Side-chain swaps in a minibinder against bacterial phosphoribosylglycinamide formyltransferase

Target sequence: MDPLEPLRAICLALPEVEERLSHGEPAWFVRGRRTFVMYADHHHDDRVACWCAAPPGAQGEMVAAEPDRFFRPPYVGHRGWLGVYLDVPVDWAEVRAVVREAYRTVAPKSLVARLEG

Starting binder, the first parent sequence: DIIDELIKLFKEILRQLARILRRYFRRRKGGPNRKEIREFISFMRLFLIIQLRRIFREFREEIRRRQ

Here is the predicted structure of the unmutated complex.
Amino acid sequence: MDPLEPLRAICLALPEVEERLSHGEPAWFVRGRRTFVMYADHHHDDRVACWCAAPPGAQGEMVAAEPDRFFRPPYVGHRGWLGVYLDVPVDWAEVRAVVREAYRTVAPKSLVARLEG
Amino acid sequence: DIIDELIKLFKEILRQLARILRRYFRRRKGGPNRKEIREFISFMRLFLIIQLRRIFREFREEIRRRQ
């Protein structure tokens, strides 16, 4: 299955998210201003992945514990973003959780409140 | 055997949790501010979901192997 479609669905289910191209790949923005997820299909290696904004420290812990599933992405990795491989068996409930926390990292509090219900 | 492996995974998860707690509660004199608390809660939501699903995957794999 093409991982772009489930990823797109997860991102677009969030309030006021727009998809745009960023350096030739789909990326998702809150209110057209703040990107929180970027798709990377063979962009800088032979892997398929997404790069997600993440709370401080999450990149280090997740990569150390499961380096076959998580990685430090290029360009944004120094800002603590988390890379998630999508060319291995994917737990989409986990990806949904990663994407939702990426959203909370960049979105205004009023939009984050709509996630809670 | 599988119980030992699950205990080992649980201990690893507890060590990760201890590191996260130290990051947010030992780094600052006077404790974390509101922004840092929100970041901690966000990290904890992510950590718990991923580790719970990791535990379930290991458990399901063990059940399948015993079949």

All structures and binding outcomes here are computed predictions, with no measurements behind them.

Binder Ile50, in helix 2, packs against the target's Met62, Phe70 and Glu94. How is valine in place of Ile50 expected to compare with the parent sequence?

Result: Binding is likely comparable, so the parent stays. Valine loses Phe70 but keeps Met62 and Glu94, which seems to be enough.

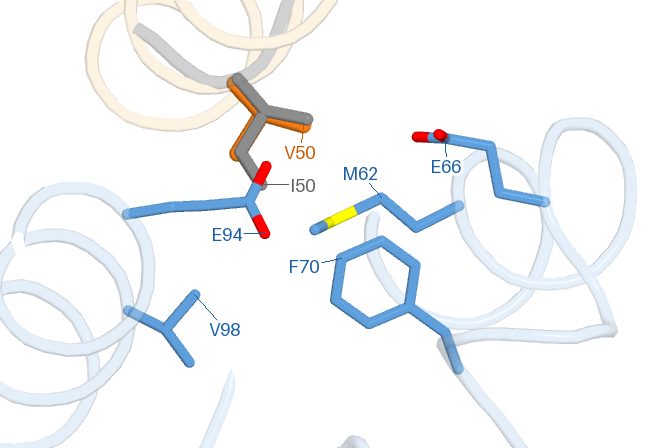
Valine in place of Ile50 near target Met62, Phe70 and Glu94, with the old side chain gray, the new one orange and target residues blue. Throughout, dashed lines are the polar contacts of just the one model drawn; a bond that most other predictions lack is treated as absent in the text.

Binder Arg19, in helix 1, forms a salt bridge with target Glu61. Arg45, in helix 2, forms one with target Glu101, close to the like-charged Arg104. Do lysine in place of Arg19 and serine in place of Arg45 together strengthen binding?

Result: No, predicted binding weakens, and the parent stays. Lysine touches Glu61 without bridging, and serine hardly reaches Glu101. The lost charge pairs are a plausible cause, but neither swap can be blamed alone.

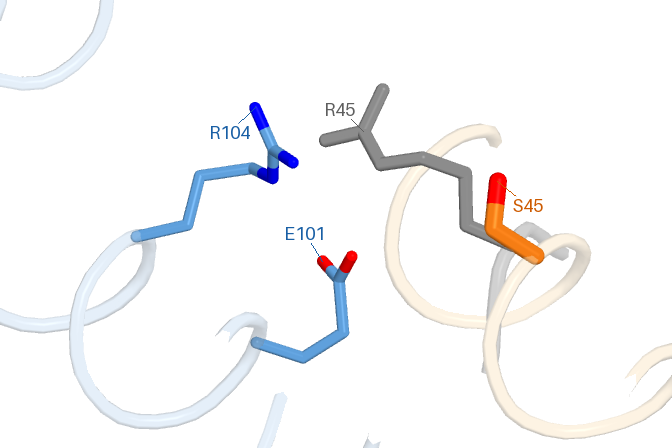
Serine in place of Arg45, beside target Glu101 and Arg104.

Binder Glu39, in helix 2, rests against target Pro56. How does binding shift, if at all, with arginine in place of Glu39?

Result: No real shift is predicted, and the swap is dropped. Arginine also rests on Pro56, suggesting that this contact is indifferent to charge.

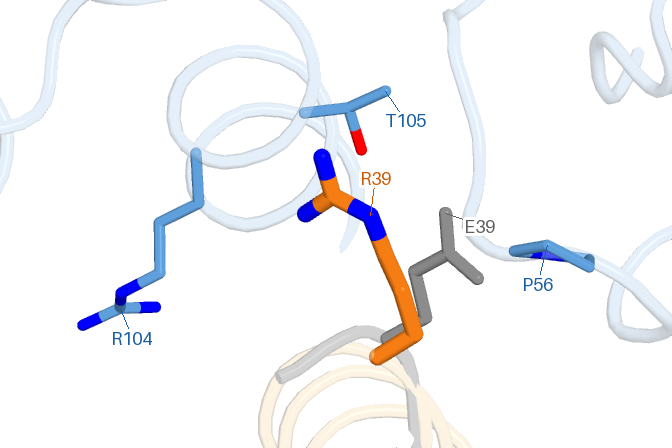
Arginine in place of Glu39, with target Pro56, Arg104 and Thr105.

Binder Arg53, in helix 2, touches the target's Asp91, Ala93 and Glu94 and forms a salt bridge with Asp91. Would the binder do better or worse with valine in place of Arg53?

Result: Neither; predicted binding is similar, and the parent stays. Valine still touches Asp91 and Glu94, but the bridge goes, as do those from binder Arg57 to both acids. The contacts do not explain why this costs so little.

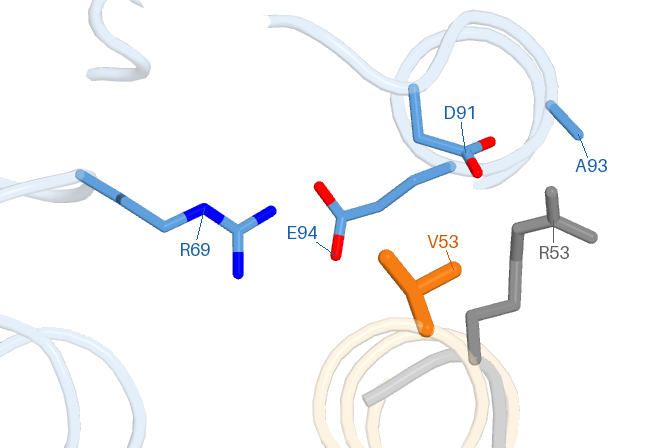
Valine in place of Arg53, near target Asp91, Ala93 and Glu94.

Binder Glu12, in helix 1, only grazes target Ala65. Does glutamine in place of Glu12 damage binding?

Result: It doesn't; modelled binding is stable, and the parent stays. Glutamine grazes Ala65 too, so the position is probably too peripheral for its charge to matter.

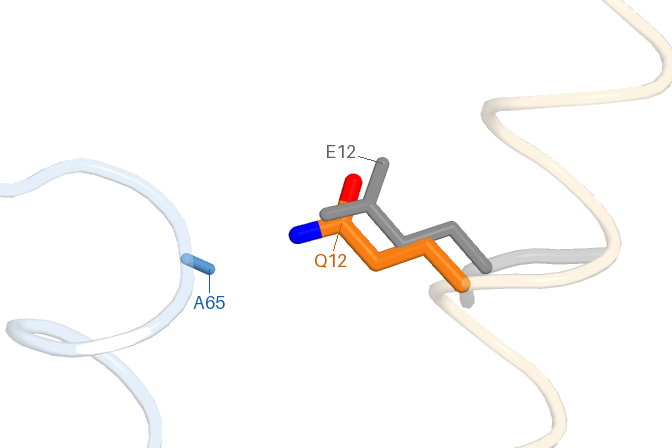
Glutamine in place of Glu12, beside target Ala65.

Binder Phe43, in helix 2, lies across the target's Pro55, Pro56, Gly57, Ala58 and Glu61. Which way, if any, does binding move with valine in place of Phe43?

Result: Upward: predicted binding improves, and this mutant becomes the parent sequence. Valine touches only Pro55 and Ala58, while binder Ile20 now packs against Glu61. Removing the bulky ring may let the helices settle more comfortably against the target.

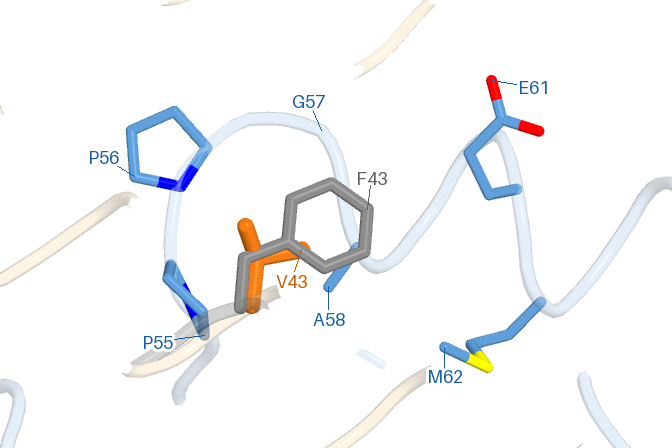
Valine in place of Phe43, with target Pro55, Pro56, Gly57, Ala58 and Glu61.

Binder Gln51, in helix 2, brushes target Ala65 and Glu66. What is the expected outcome of glutamate in place of Gln51?

Result: Binding is likely much impaired, and the swap is dropped. The new carboxylate presses against Glu66, and repulsion between the two is the probable cause. In binder helix 1, Gln16 also loses target Glu61, and Arg23 loses Pro56 and Gly57.

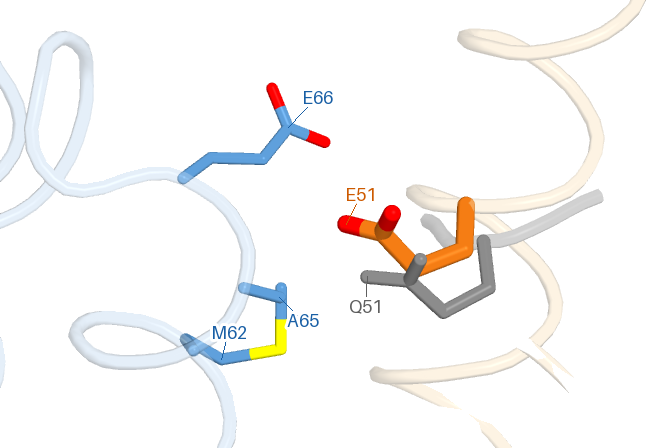
Glutamate in place of Gln51, near target Met62, Ala65 and Glu66.

Binder Ile2, at the start of helix 1, makes no lasting contact with the target. Does proline in place of Ile2 strengthen the binder's hold?

Result: No, the predicted hold is weaker, and the parent stays. Proline makes no lasting contact either, yet the interface rearranges, with binder Arg57 losing its bridge to target Glu66. An effect on the binder's own packing is possible, but no direct contact explains the result.

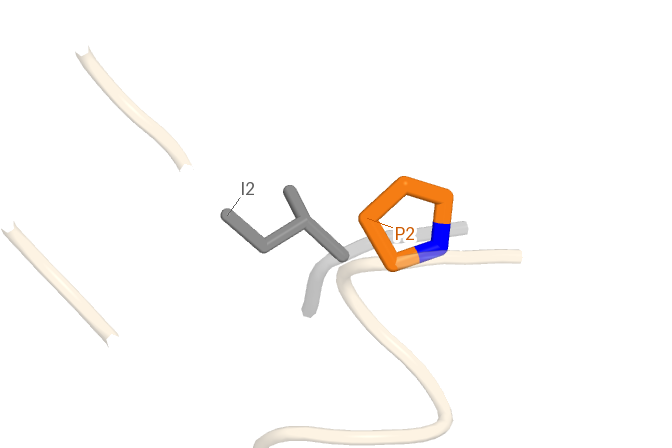
Proline in place of Ile2, with the old binder laid onto the new pose and no target residue near enough to draw.

Binder Ile20, in helix 1, packs against target Glu61. Is there any shift in binding with asparagine in place of Ile20?

Result: The prediction shifts downward, so the parent stays. Asparagine hydrogen-bonds to Glu61, but binder Arg23 slips off target Pro56 and Gly57. The new bond apparently cannot replace isoleucine's nonpolar bulk, and asparagine is also a poorer helix former.

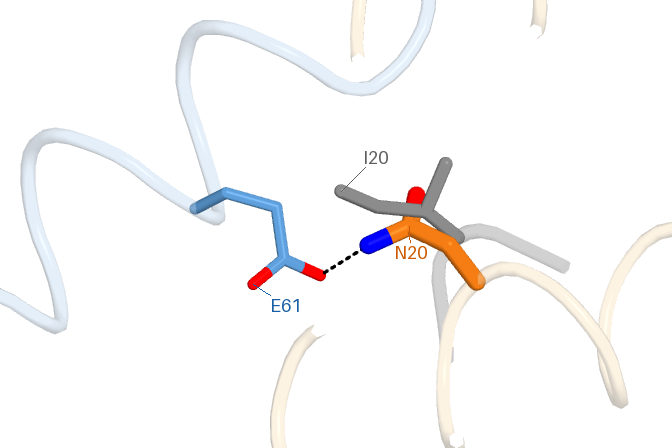
Asparagine in place of Ile20, beside target Glu61.

In binder helix 2, Glu39 touches target Pro56 and Phe47 packs against target Met62. Would binding be better or worse with glutamine in place of Glu39 and tyrosine in place of Phe47?

Result: Far worse, by prediction, and both swaps are dropped. Each new residue keeps the old partner, but binder Gln16 and Arg23 lose contacts. Since position 39 tolerated arginine, suspicion falls on tyrosine's hydroxyl in a nonpolar setting, though this mutant does not isolate it.

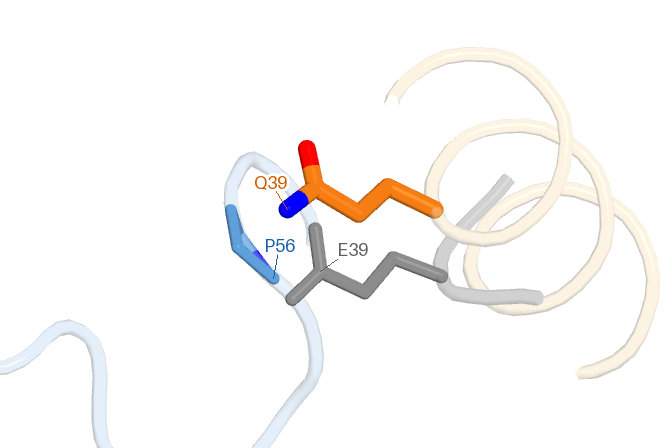
Glutamine in place of Glu39, beside target Pro56.

Binder Arg19 packs against target Glu61 and pairs with its charge. Does glycine in place of Arg19 harm binding?

Result: It does; predicted binding suffers, and the parent stays. Glycine makes no steady contact, and binder Arg23 takes over the Glu61 bridge while leaving Pro56 and Gly57. As with the earlier lysine mutant, losing the bridge from position 19 may matter, and glycine may also loosen the helix.

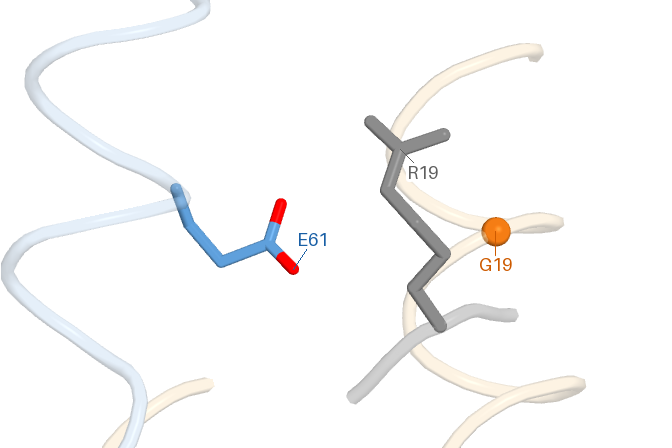
Glycine in place of Arg19, near target Glu61.

In binder helix 2, Ser42 touches target Pro55 and hydrogen-bonds to Glu101, while Arg54 lies against target Glu66. In which direction, if any, do alanine in place of Ser42 and alanine in place of Arg54 move binding?

Result: Sharply downward in the prediction, so the parent stays. Ala42 keeps Pro55 but cannot bond to Glu101, and Ala54 scarcely reaches Glu66. Both target acids lose a polar partner, which probably hurts, though the two effects cannot be separated.

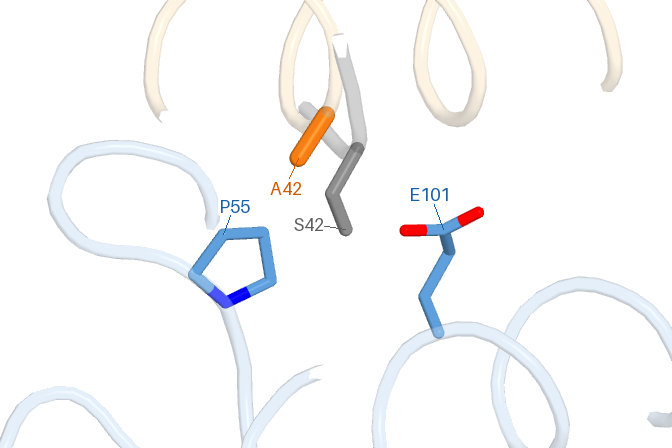
Alanine in place of Ser42, with target Pro55 and Glu101.

The parent still has Glu39 against target Pro56. How is tyrosine in place of Glu39 expected to fare?

Result: Binding is likely comparable, and the swap is not kept. The ring reaches target Pro55 as well as Pro56, and binder Arg38 no longer sits near the like-charged target Lys109, but neither change seems to count for much.

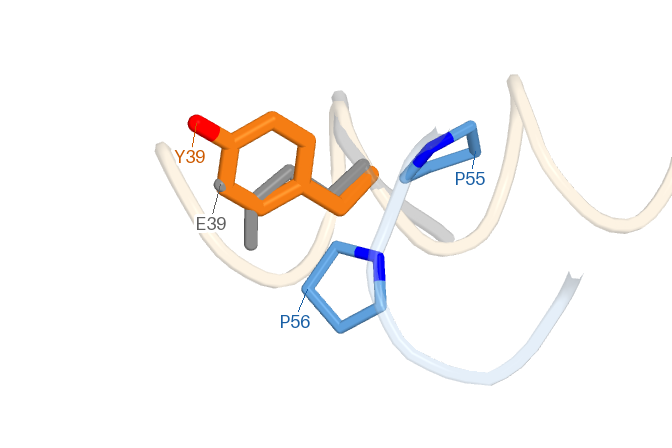
Tyrosine in place of Glu39, beside target Pro55 and Pro56.

Starting from the same contact with target Pro56, does phenylalanine in place of binder Glu39 strengthen binding?

Result: No, predicted binding stays roughly where it was, and the parent is unchanged. This ring also covers both prolines, while binder Arg57 loses its bridge to target Asp91. Acidic, basic and aromatic residues all fare alike here, suggesting a tolerant edge of the interface.

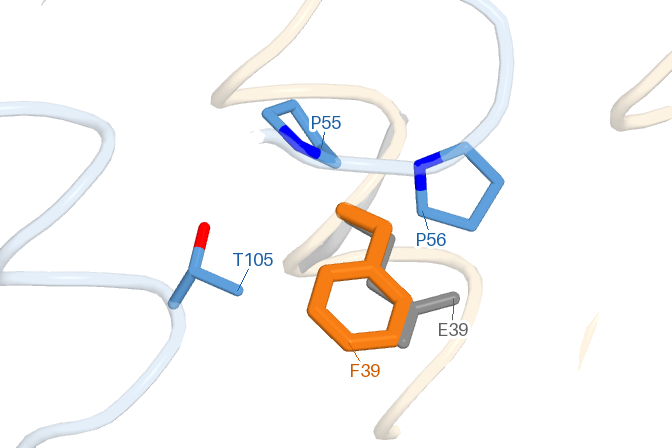
Phenylalanine in place of Glu39, with target Pro55, Pro56 and Thr105.

Binder Arg53 bridges to target Asp91 and touches Glu94, and Arg54 lies against target Glu66. How, if at all, does binding shift with tyrosine in place of Arg53 and tryptophan in place of Arg54?

Result: Predicted binding falls steeply, and the parent stays. The mutant has no reliable modelled placement, so its contacts cannot be read. Trading positive charges for large rings probably suits this acidic patch poorly. Arg53 gave way to valine earlier, which hints that Arg54 matters more, but tyrosine's bulk could also be responsible.

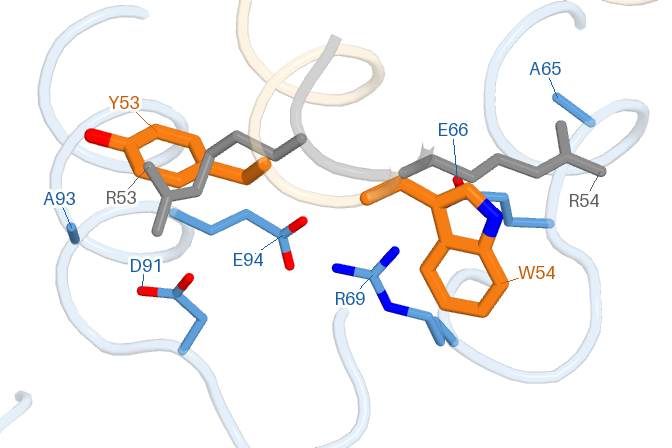
Tyrosine in place of Arg53 and tryptophan in place of Arg54, near target Glu66, Asp91 and Glu94.

Binder Gln16, in helix 1, rests against target Glu61. Would the binder do better or worse with arginine in place of Gln16?

Result: Better, by prediction, and this mutant becomes the parent sequence. Arginine forms a salt bridge with Glu61 and lays its long chain along target Ala64 and Ala65, while binder Leu46 gains target Met62. The charge pair and added packing likely work together.

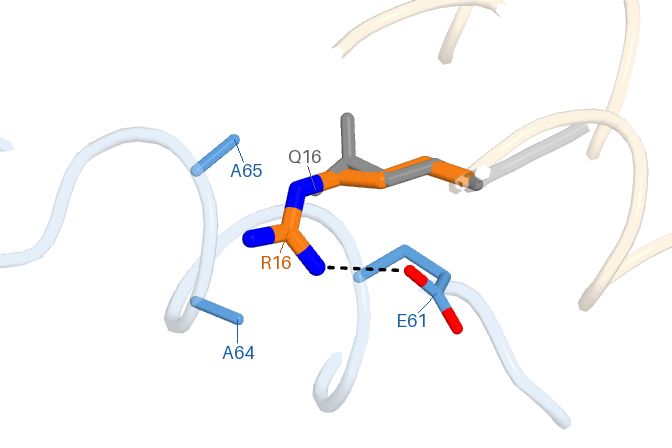
Arginine in place of Gln16, with target Glu61, Ala64 and Ala65.

In binder helix 2, Glu39 touches target Pro56 and Ile49 packs against target Ala97. Do glutamine in place of Glu39 and threonine in place of Ile49 damage binding?

Result: They don't; predicted binding improves, and both swaps are kept. Glutamine stays on Pro56, threonine only skims Ala97, and binder Gln51 gains a hydrogen bond to target Glu66. That bond also appeared in the weaker Pro2 and Gly19 mutants, so the contacts offer no clear explanation, and neither swap can be credited alone.

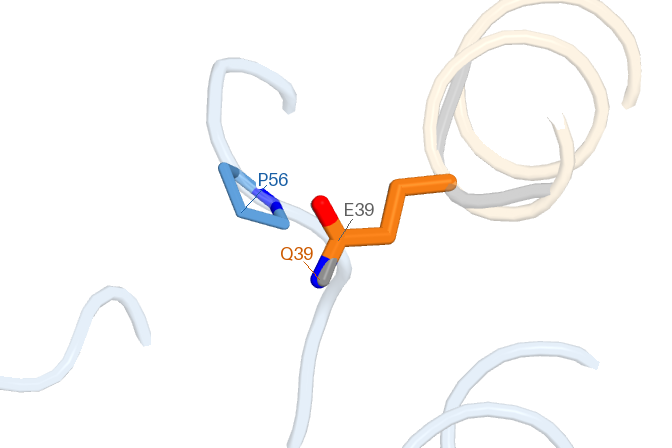
Glutamine in place of Glu39, next to target Pro56.

This last mutant, carrying Arg16, Gln39, Val43 and Thr49, is the best overall. Its interface is modelled with confidence, and it is predicted to bind far better than the starting design.

Final binder: DIIDELIKLFKEILRRLARILRRYFRRRKGGPNRKEIRQFISVMRLFLTIQLRRIFREFREEIRRRQ

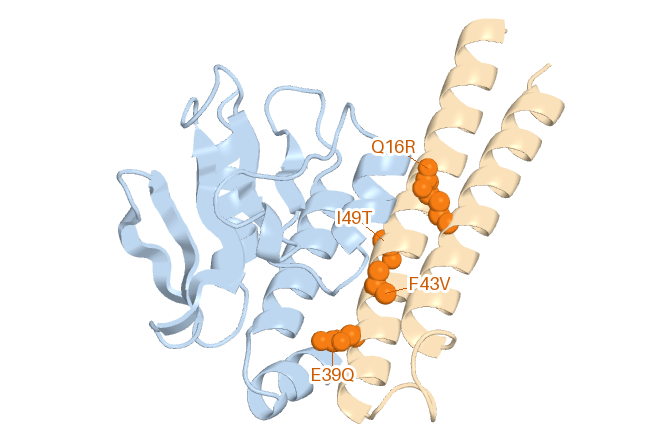
The final complex, with the target pale blue, the binder pale orange and side chains that differ from the start as orange spheres.

Against this target, the predictions favor a nonpolar center ringed by partners for its acidic residues. Binder Leu46 and Ile50 cover the patch formed by target Met62, Phe70, Ala97 and Val98, with valine acceptable at 50. Position 43 does better with compact valine than with phenylalanine against target Pro55 and Ala58. Target Glu61 is best served by arginines at binder positions 16 and 19, with isoleucine at 20.

On paired swaps alone, the predictions also favor keeping binder Phe47, Ser42 and Arg45 by target Glu101, and Arg54 by target Glu66. Binder positions 12, 39 and 53 each tolerate the single swaps tried, and 49 need not be large and hydrophobic. The changes to avoid are an acid at 51 facing target Glu66, large rings at both 53 and 54, proline at 2, glycine at 19 and asparagine at 20.